Interviewer: What is the target, and where does the binder sit?

Designer: The target is mammalian Cyclin-G1. A 92-residue helical minibinder lies against a mostly helical site that mixes hydrophobic and charged side chains. All structures and outcomes here are computed predictions, with nothing measured in a lab.

Interviewer: The target sequence is: MKFPGPLENQRLSFLLEKAISREAQMWKVNVPKMPTNQNVSPSQRDEVIQWLAKLKYQFNLYPETFALASSLLDRFLATVKAHPKYLSCIAISCFFLAAKTVEEDEVNIFLQNLVLSLS

The starting binder is: MSRAEKFREVFGGFENLELLARLLFMLDDYFDEFRKKYSREEAILLALGYVLEYLEYFDELGGDWEKLEKAGDRIFKAYAKAFKKLRKERKR

Each trial mutates the template, meaning the best binder so far, and only improvements carry forward. With glutamate in place of Leu48, would you call the binder stronger or weaker?

Designer: Far weaker, by prediction. Leu48, on the binder's third helix, nestles among the target's Phe76, Ser93, Cys94 and Leu97. Glutamate yields no reliable pose, probably because burying a charge there is costly.

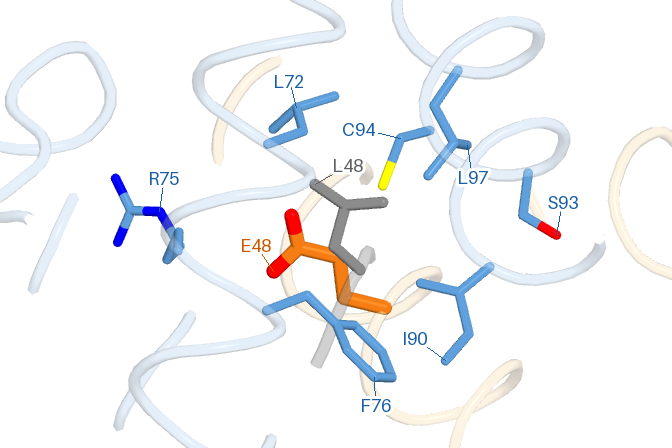
Glutamate (orange) in place of Leu48 (gray), with target residues in blue, including Phe76 and Leu97. Throughout, dashed lines are the polar contacts of just the one model drawn; the description keeps to bonds found in a majority of the models.

Interviewer: Tell me whether aspartate in place of Phe7, tyrosine in place of Arg22 and glutamine in place of Asp73 affect binding.

Designer: They aren't predicted to. Position 7 loses the target's Phe59, Leu114 and Leu118, and the other two make no lasting contact. The binder shifts, gaining contacts with the target's Lys85, Tyr86 and Cys89 that may compensate.

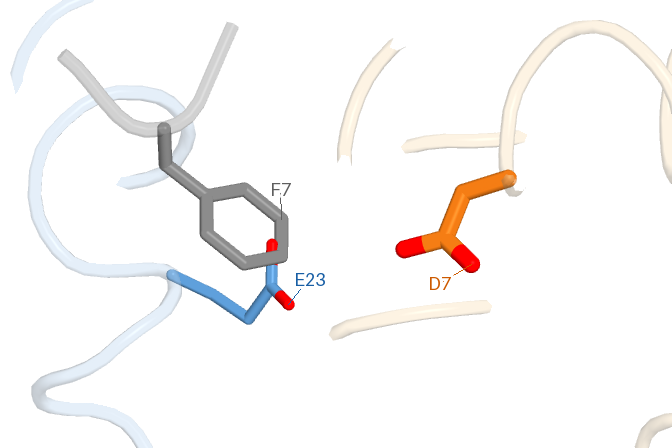
Aspartate in place of Phe7, with target Glu23.

Interviewer: I'm worried methionine in place of both Leu27 and Arg40 might wreck binding. Should I be?

Designer: No, predicted binding improves, and this becomes the template. Position 27, on the second helix, still meets the target's Ser93 and Leu97, and position 40 its Thr101. Flexible methionines may fit the shifted pose better, but neither can be credited alone.

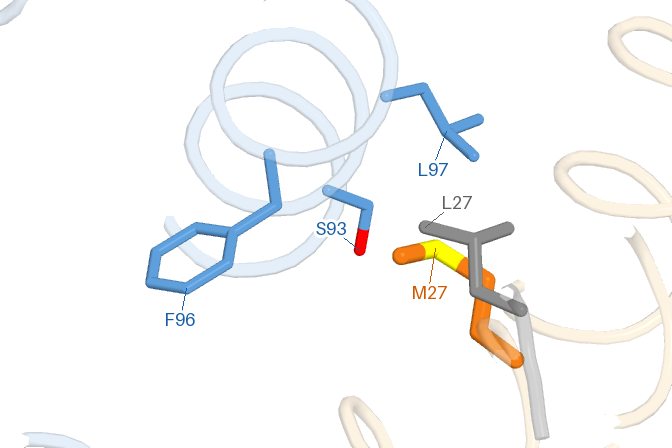
Methionine in place of Leu27, with target Ser93, Phe96 and Leu97.

Interviewer: Stronger or weaker with methionine in place of Leu17, phenylalanine in place of Leu23 and aspartate in place of Arg90?

Designer: Much weaker, as modelled. The pose moves, with Met17 resting against the target's Leu118 and Phe23 against its Cys89. These contacts don't explain the drop.

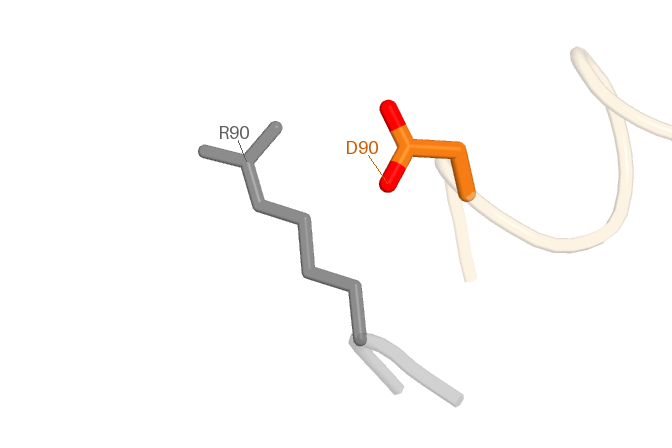
Aspartate in place of Arg90, with no target residue nearby.

Interviewer: Do tyrosine in place of Asp59 and alanine in place of Arg90 affect binding?

Designer: They seem to: predicted binding weakens. Asp59 forms a salt bridge with the target's Lys85 and a hydrogen bond with its Tyr86. Tyrosine touches both but makes neither bond, the likely cost, since position 90 stays off the target.

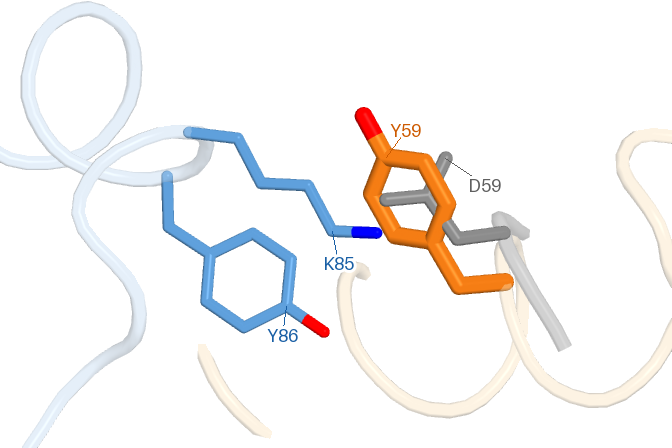
Tyrosine in place of Asp59, with target Lys85 and Tyr86.

Interviewer: Should I worry about glycine in place of Asp32, aspartate in place of Glu42 and lysine in place of Arg90?

Designer: Yes, binding is predicted to worsen. Glycine forfeits a salt bridge to the target's Lys100, and Asp42 sits near the target's similarly negative Glu23. Either could hurt. Lys90 finds no steady partner.

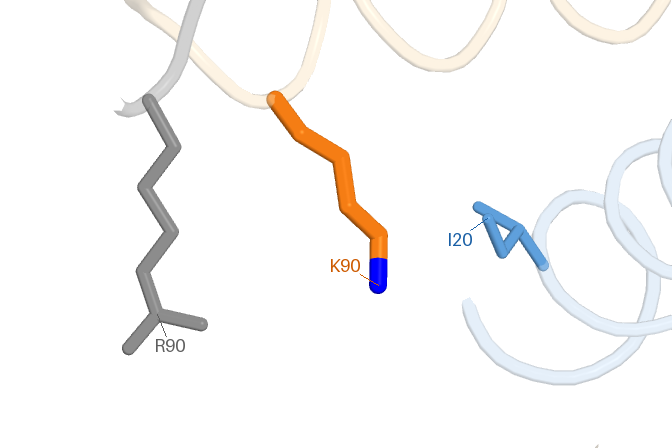
Lysine in place of Arg90, with target Ile20.

Interviewer: Would asparagine in place of Tyr30 make a stronger or weaker binder?

Designer: Neither; the prediction is comparable to before. Old and new side chains alike lack a stable contact with the target.

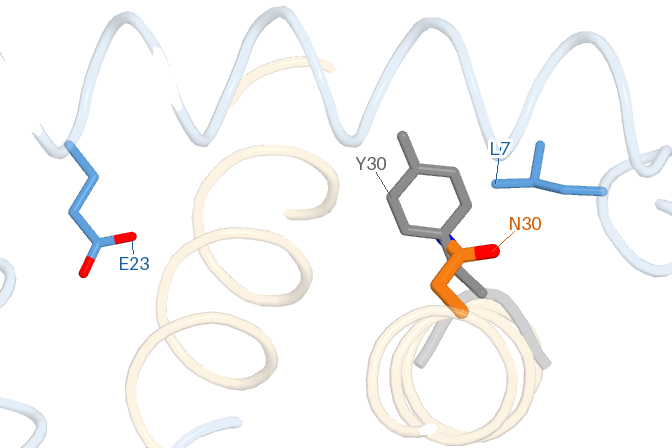
Asparagine in place of Tyr30, with target Leu7 and Glu23.

Interviewer: Tell me whether proline in place of Ala4 and tyrosine in place of Phe11 matter.

Designer: They seem to: computed binding weakens. Position 11 loses the target's Trp51 and Ile92, and position 4 a glancing touch on its Leu114. The hydroxyl may suit that hydrophobic patch poorly, or proline may disturb the first helix.

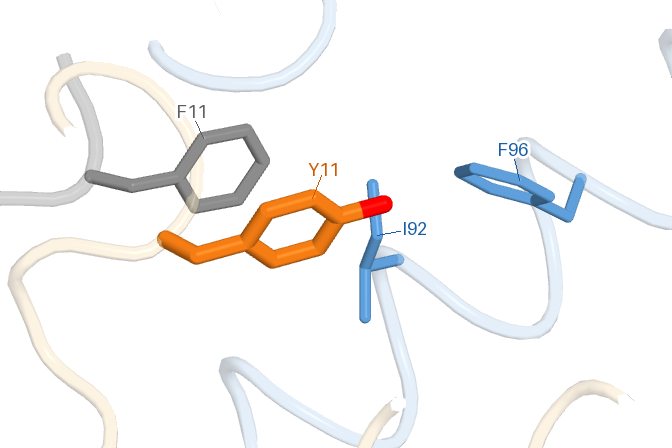
Tyrosine in place of Phe11, with target Ile92 and Phe96.

Interviewer: Could isoleucine in place of Glu89 wreck binding?

Designer: No, it is predicted to leave binding alone. This position in the binder's tail doesn't engage the target with either side chain.

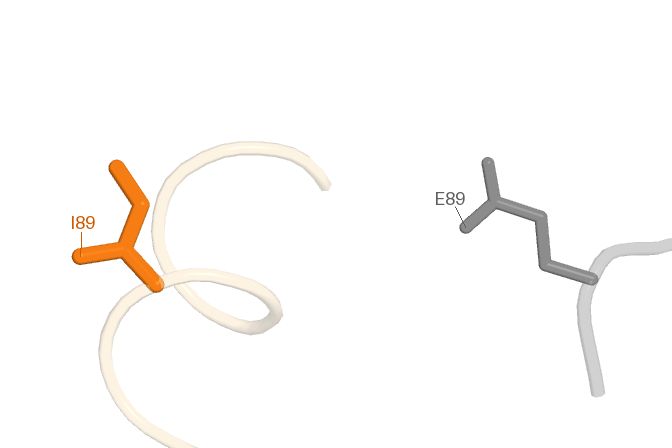
Isoleucine in place of Glu89, with no target residue nearby.

Interviewer: Stronger or weaker with leucine in place of Tyr79 and glutamate in place of Arg90?

Designer: Neither, by prediction. Leu79, on the fourth helix, picks up the target's Ala19, while the binder's Phe83 and Leu86 leave target Leu16, perhaps an even trade. Glu90 stays unengaged.

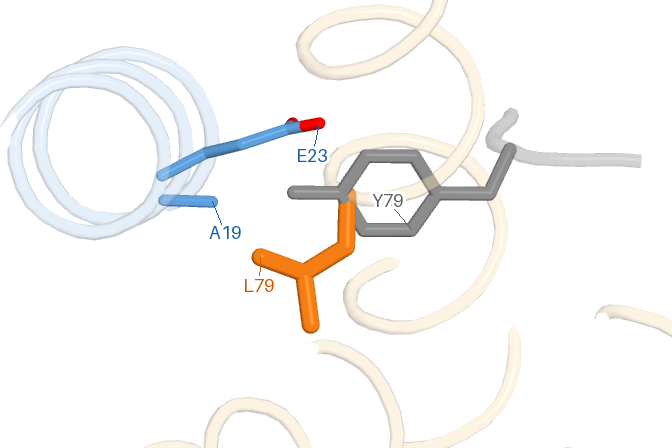
Leucine in place of Tyr79, with target Ala19 and Glu23.

Interviewer: Does histidine in place of Ile44 affect binding?

Designer: It seems to: predicted binding improves, so the template takes this mutation. Histidine keeps isoleucine's contacts with the target's Leu72 and Leu97, and also touches and hydrogen-bonds to its Thr101. A polar ring plausibly suits this spot, where hydrophobic surface meets a hydroxyl.

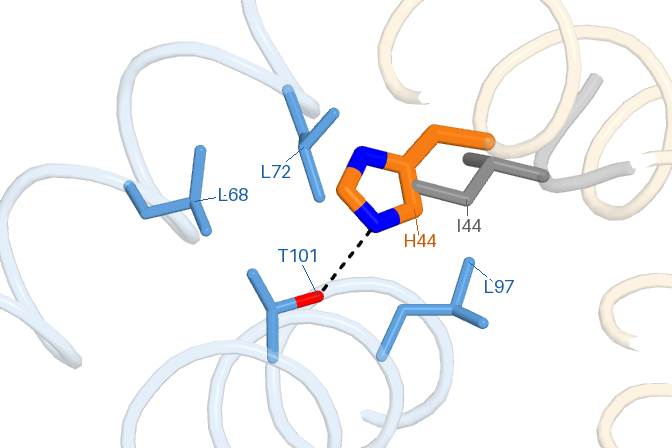
Histidine in place of Ile44, with target Leu72, Leu97 and Thr101.

Interviewer: Should lysine in place of Glu42, alanine in place of Leu52 and glutamate in place of Leu55 worry me?

Designer: Yes, predicted binding worsens sharply, with no dependable pose. In the template, Leu52 covers the target's Phe76, Ala82 and Tyr86, and Leu55 its Tyr86 and Cys89, while Glu42 has no steady partner. Shrinking one leucine and charging the other probably spoils that packing.

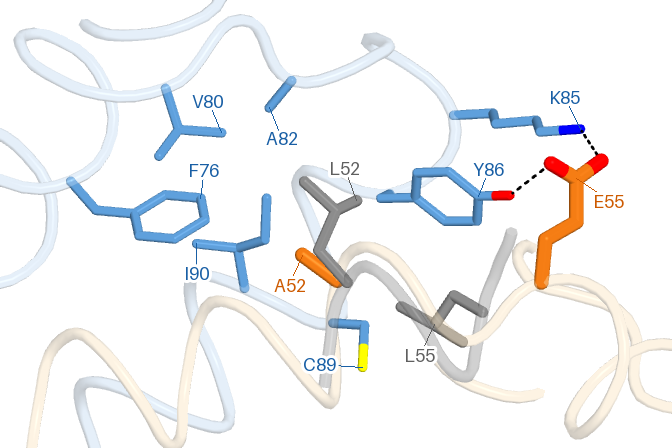
Alanine in place of Leu52 and glutamate in place of Leu55, with target Phe76, Tyr86 and Cys89.

Interviewer: Stronger or weaker with tryptophan in place of Phe31, leucine in place of His44 and lysine in place of Ala82?

Designer: Far weaker, as computed. Trp31 retains the target's Leu97 and Lys100, and Lys82 gains a salt bridge to its Glu17, but Leu44 cannot hydrogen-bond to its Thr101. That loss or tryptophan's bulk may contribute.

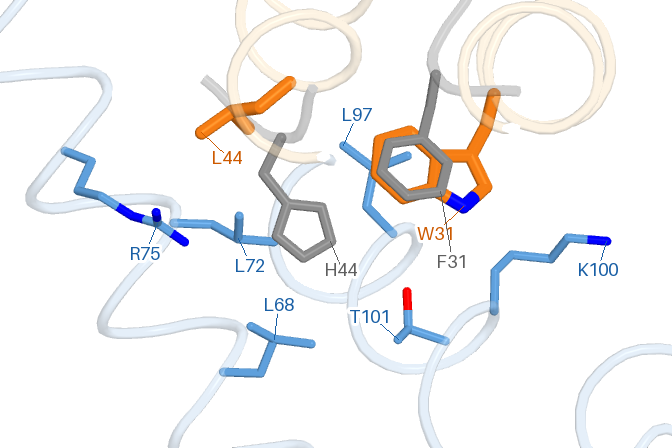
Leucine in place of His44 and tryptophan in place of Phe31, with target Leu97, Lys100 and Thr101.

Interviewer: Tell me whether methionine in place of Leu45, tyrosine in place of Leu48 and phenylalanine in place of Arg74 change binding.

Designer: They seem to: modelled binding weakens greatly, and no convincing pose emerges. Leu45 and Arg74 only graze the target, so I suspect tyrosine overfills Leu48's pocket.

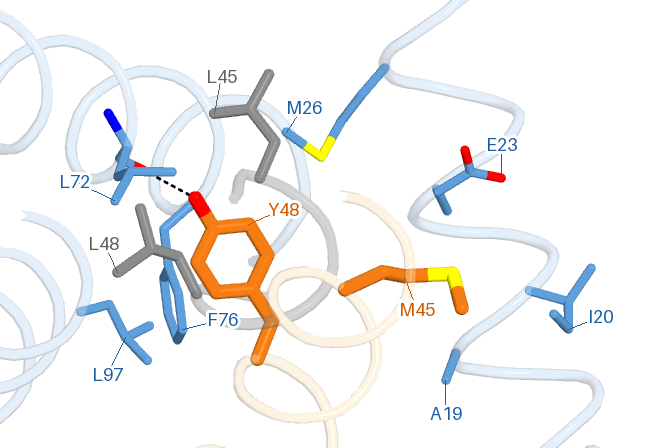
Tyrosine in place of Leu48 and methionine in place of Leu45, with target Leu72, Phe76 and Leu97.

Interviewer: I'm worried about valine in place of Phe7 with tyrosine in place of Leu48. Should I be?

Designer: Yes, the prediction is far worse, and the pose again uncertain. The template's Phe7 lies against the target's Leu114, Val115 and Leu118, but an earlier variant tolerates aspartate there, making tyrosine the likelier cause.

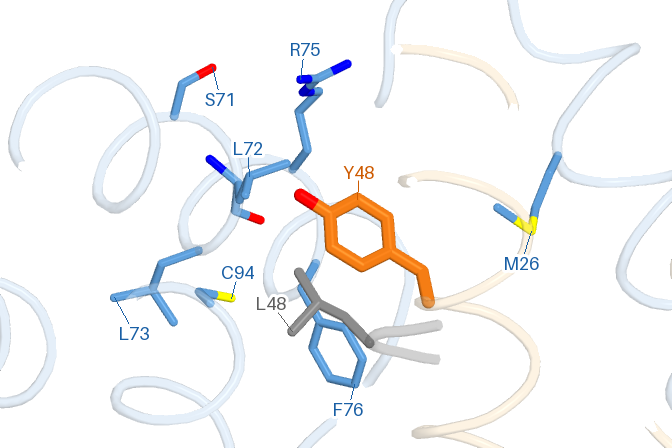
Tyrosine in place of Leu48, with target Leu72, Phe76 and Cys94.

Interviewer: Stronger or weaker with aspartate in place of Lys6, alanine in place of Leu48 and tryptophan in place of Tyr50?

Designer: Weaker, by prediction. Ala48 keeps the target's Phe76 but loses its Ser93, Cys94 and Leu97, probably underfilling the pocket. Neither Asp6 nor Trp50 holds a contact.

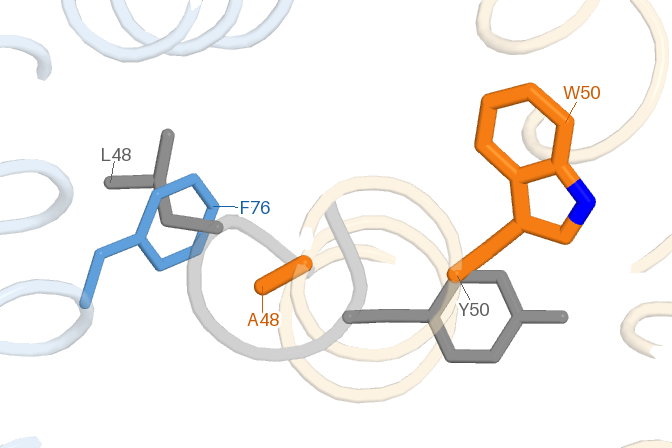
Alanine in place of Leu48 and tryptophan in place of Tyr50, with target Phe76.

Interviewer: Do isoleucine in place of Leu46, arginine in place of Glu53 and isoleucine in place of Glu56 affect binding?

Designer: They seem to: predicted binding improves, giving a new template. Unlike the unengaged Glu53, Arg53 touches the target's Ile20, forms a salt bridge with its Glu23 and hydrogen-bonds to its Pro32 backbone. Ile56 keeps the target's Tyr86 and adds its loop residues Pro32, Lys33 and Met34. Position 46 stays off the interface, so the gain probably comes from one or both of the others.

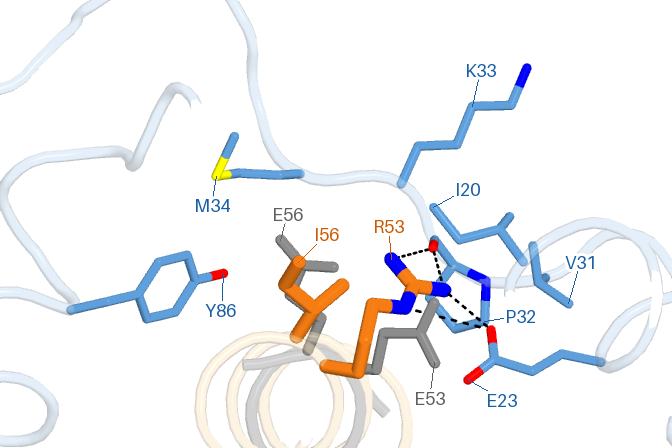
Isoleucine in place of Glu56 and arginine in place of Glu53, with target Glu23, Pro32, Met34 and Tyr86.

Interviewer: Might phenylalanine in place of Tyr38 wreck binding?

Designer: No, predicted binding is about the same, so the template stands. Neither ring at this loop position makes lasting contact with the target.

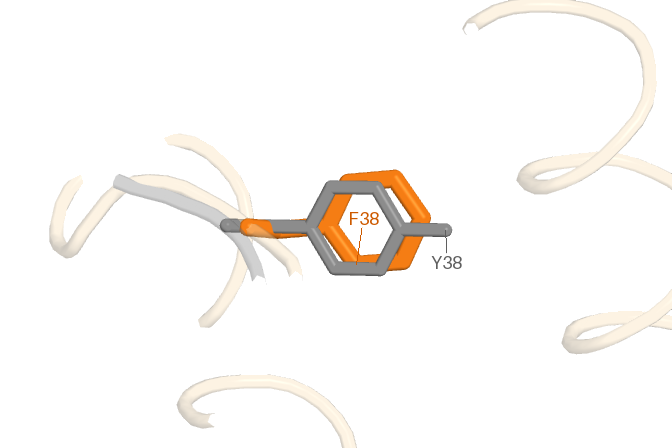
Phenylalanine in place of Tyr38, with no target residue nearby.

Interviewer: Which design comes out best?

Designer: The one carrying Met27, Met40, His44, Ile46, Arg53 and Ile56. It is predicted to bind far better than the start, with a confidently modelled interface.

Its sequence is: MSRAEKFREVFGGFENLELLARLLFMMDDYFDEFRKKYSMEEAHLIALGYVLRYLIYFDELGGDWEKLEKAGDRIFKAYAKAFKKLRKERKR

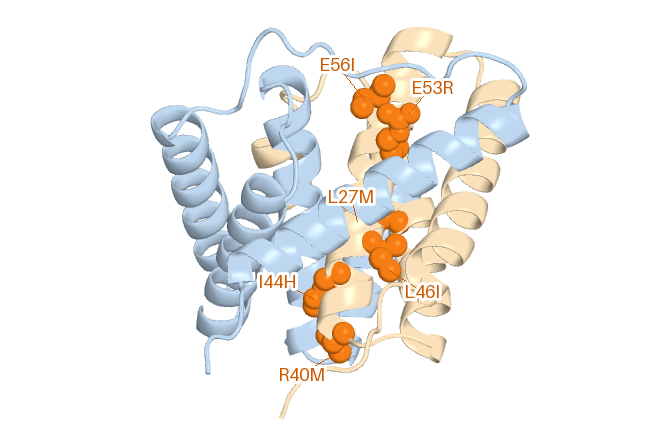
The final complex, with the target pale blue, the binder pale orange and the mutated side chains as orange spheres.

Interviewer: What does this target want from a binder?

Designer: The predictions favor a hydrophobic center on the third helix: Leu48 between the target's Phe76 and Leu97, with Leu52 and Leu55 against its Tyr86. On the first helix, Phe11 by the target's Trp51 seems worth keeping, while Phe7 looks more negotiable.

Around that center, they favor matched polar partners: His44 for the target's Thr101, Asp59 for its Lys85, Asp32 for its Lys100 and Arg53 for its Glu23. A hydrophobic side chain at 56 and methionines at 27 and 40 also appear to fit. Of these positions, only 44 and 48 are tested alone.

The predictions argue against charged, bulky aromatic or tiny side chains at 48 and, less certainly, against thinning the neighboring leucines, dropping the salt bridges or putting negative charge beside the target's Glu23.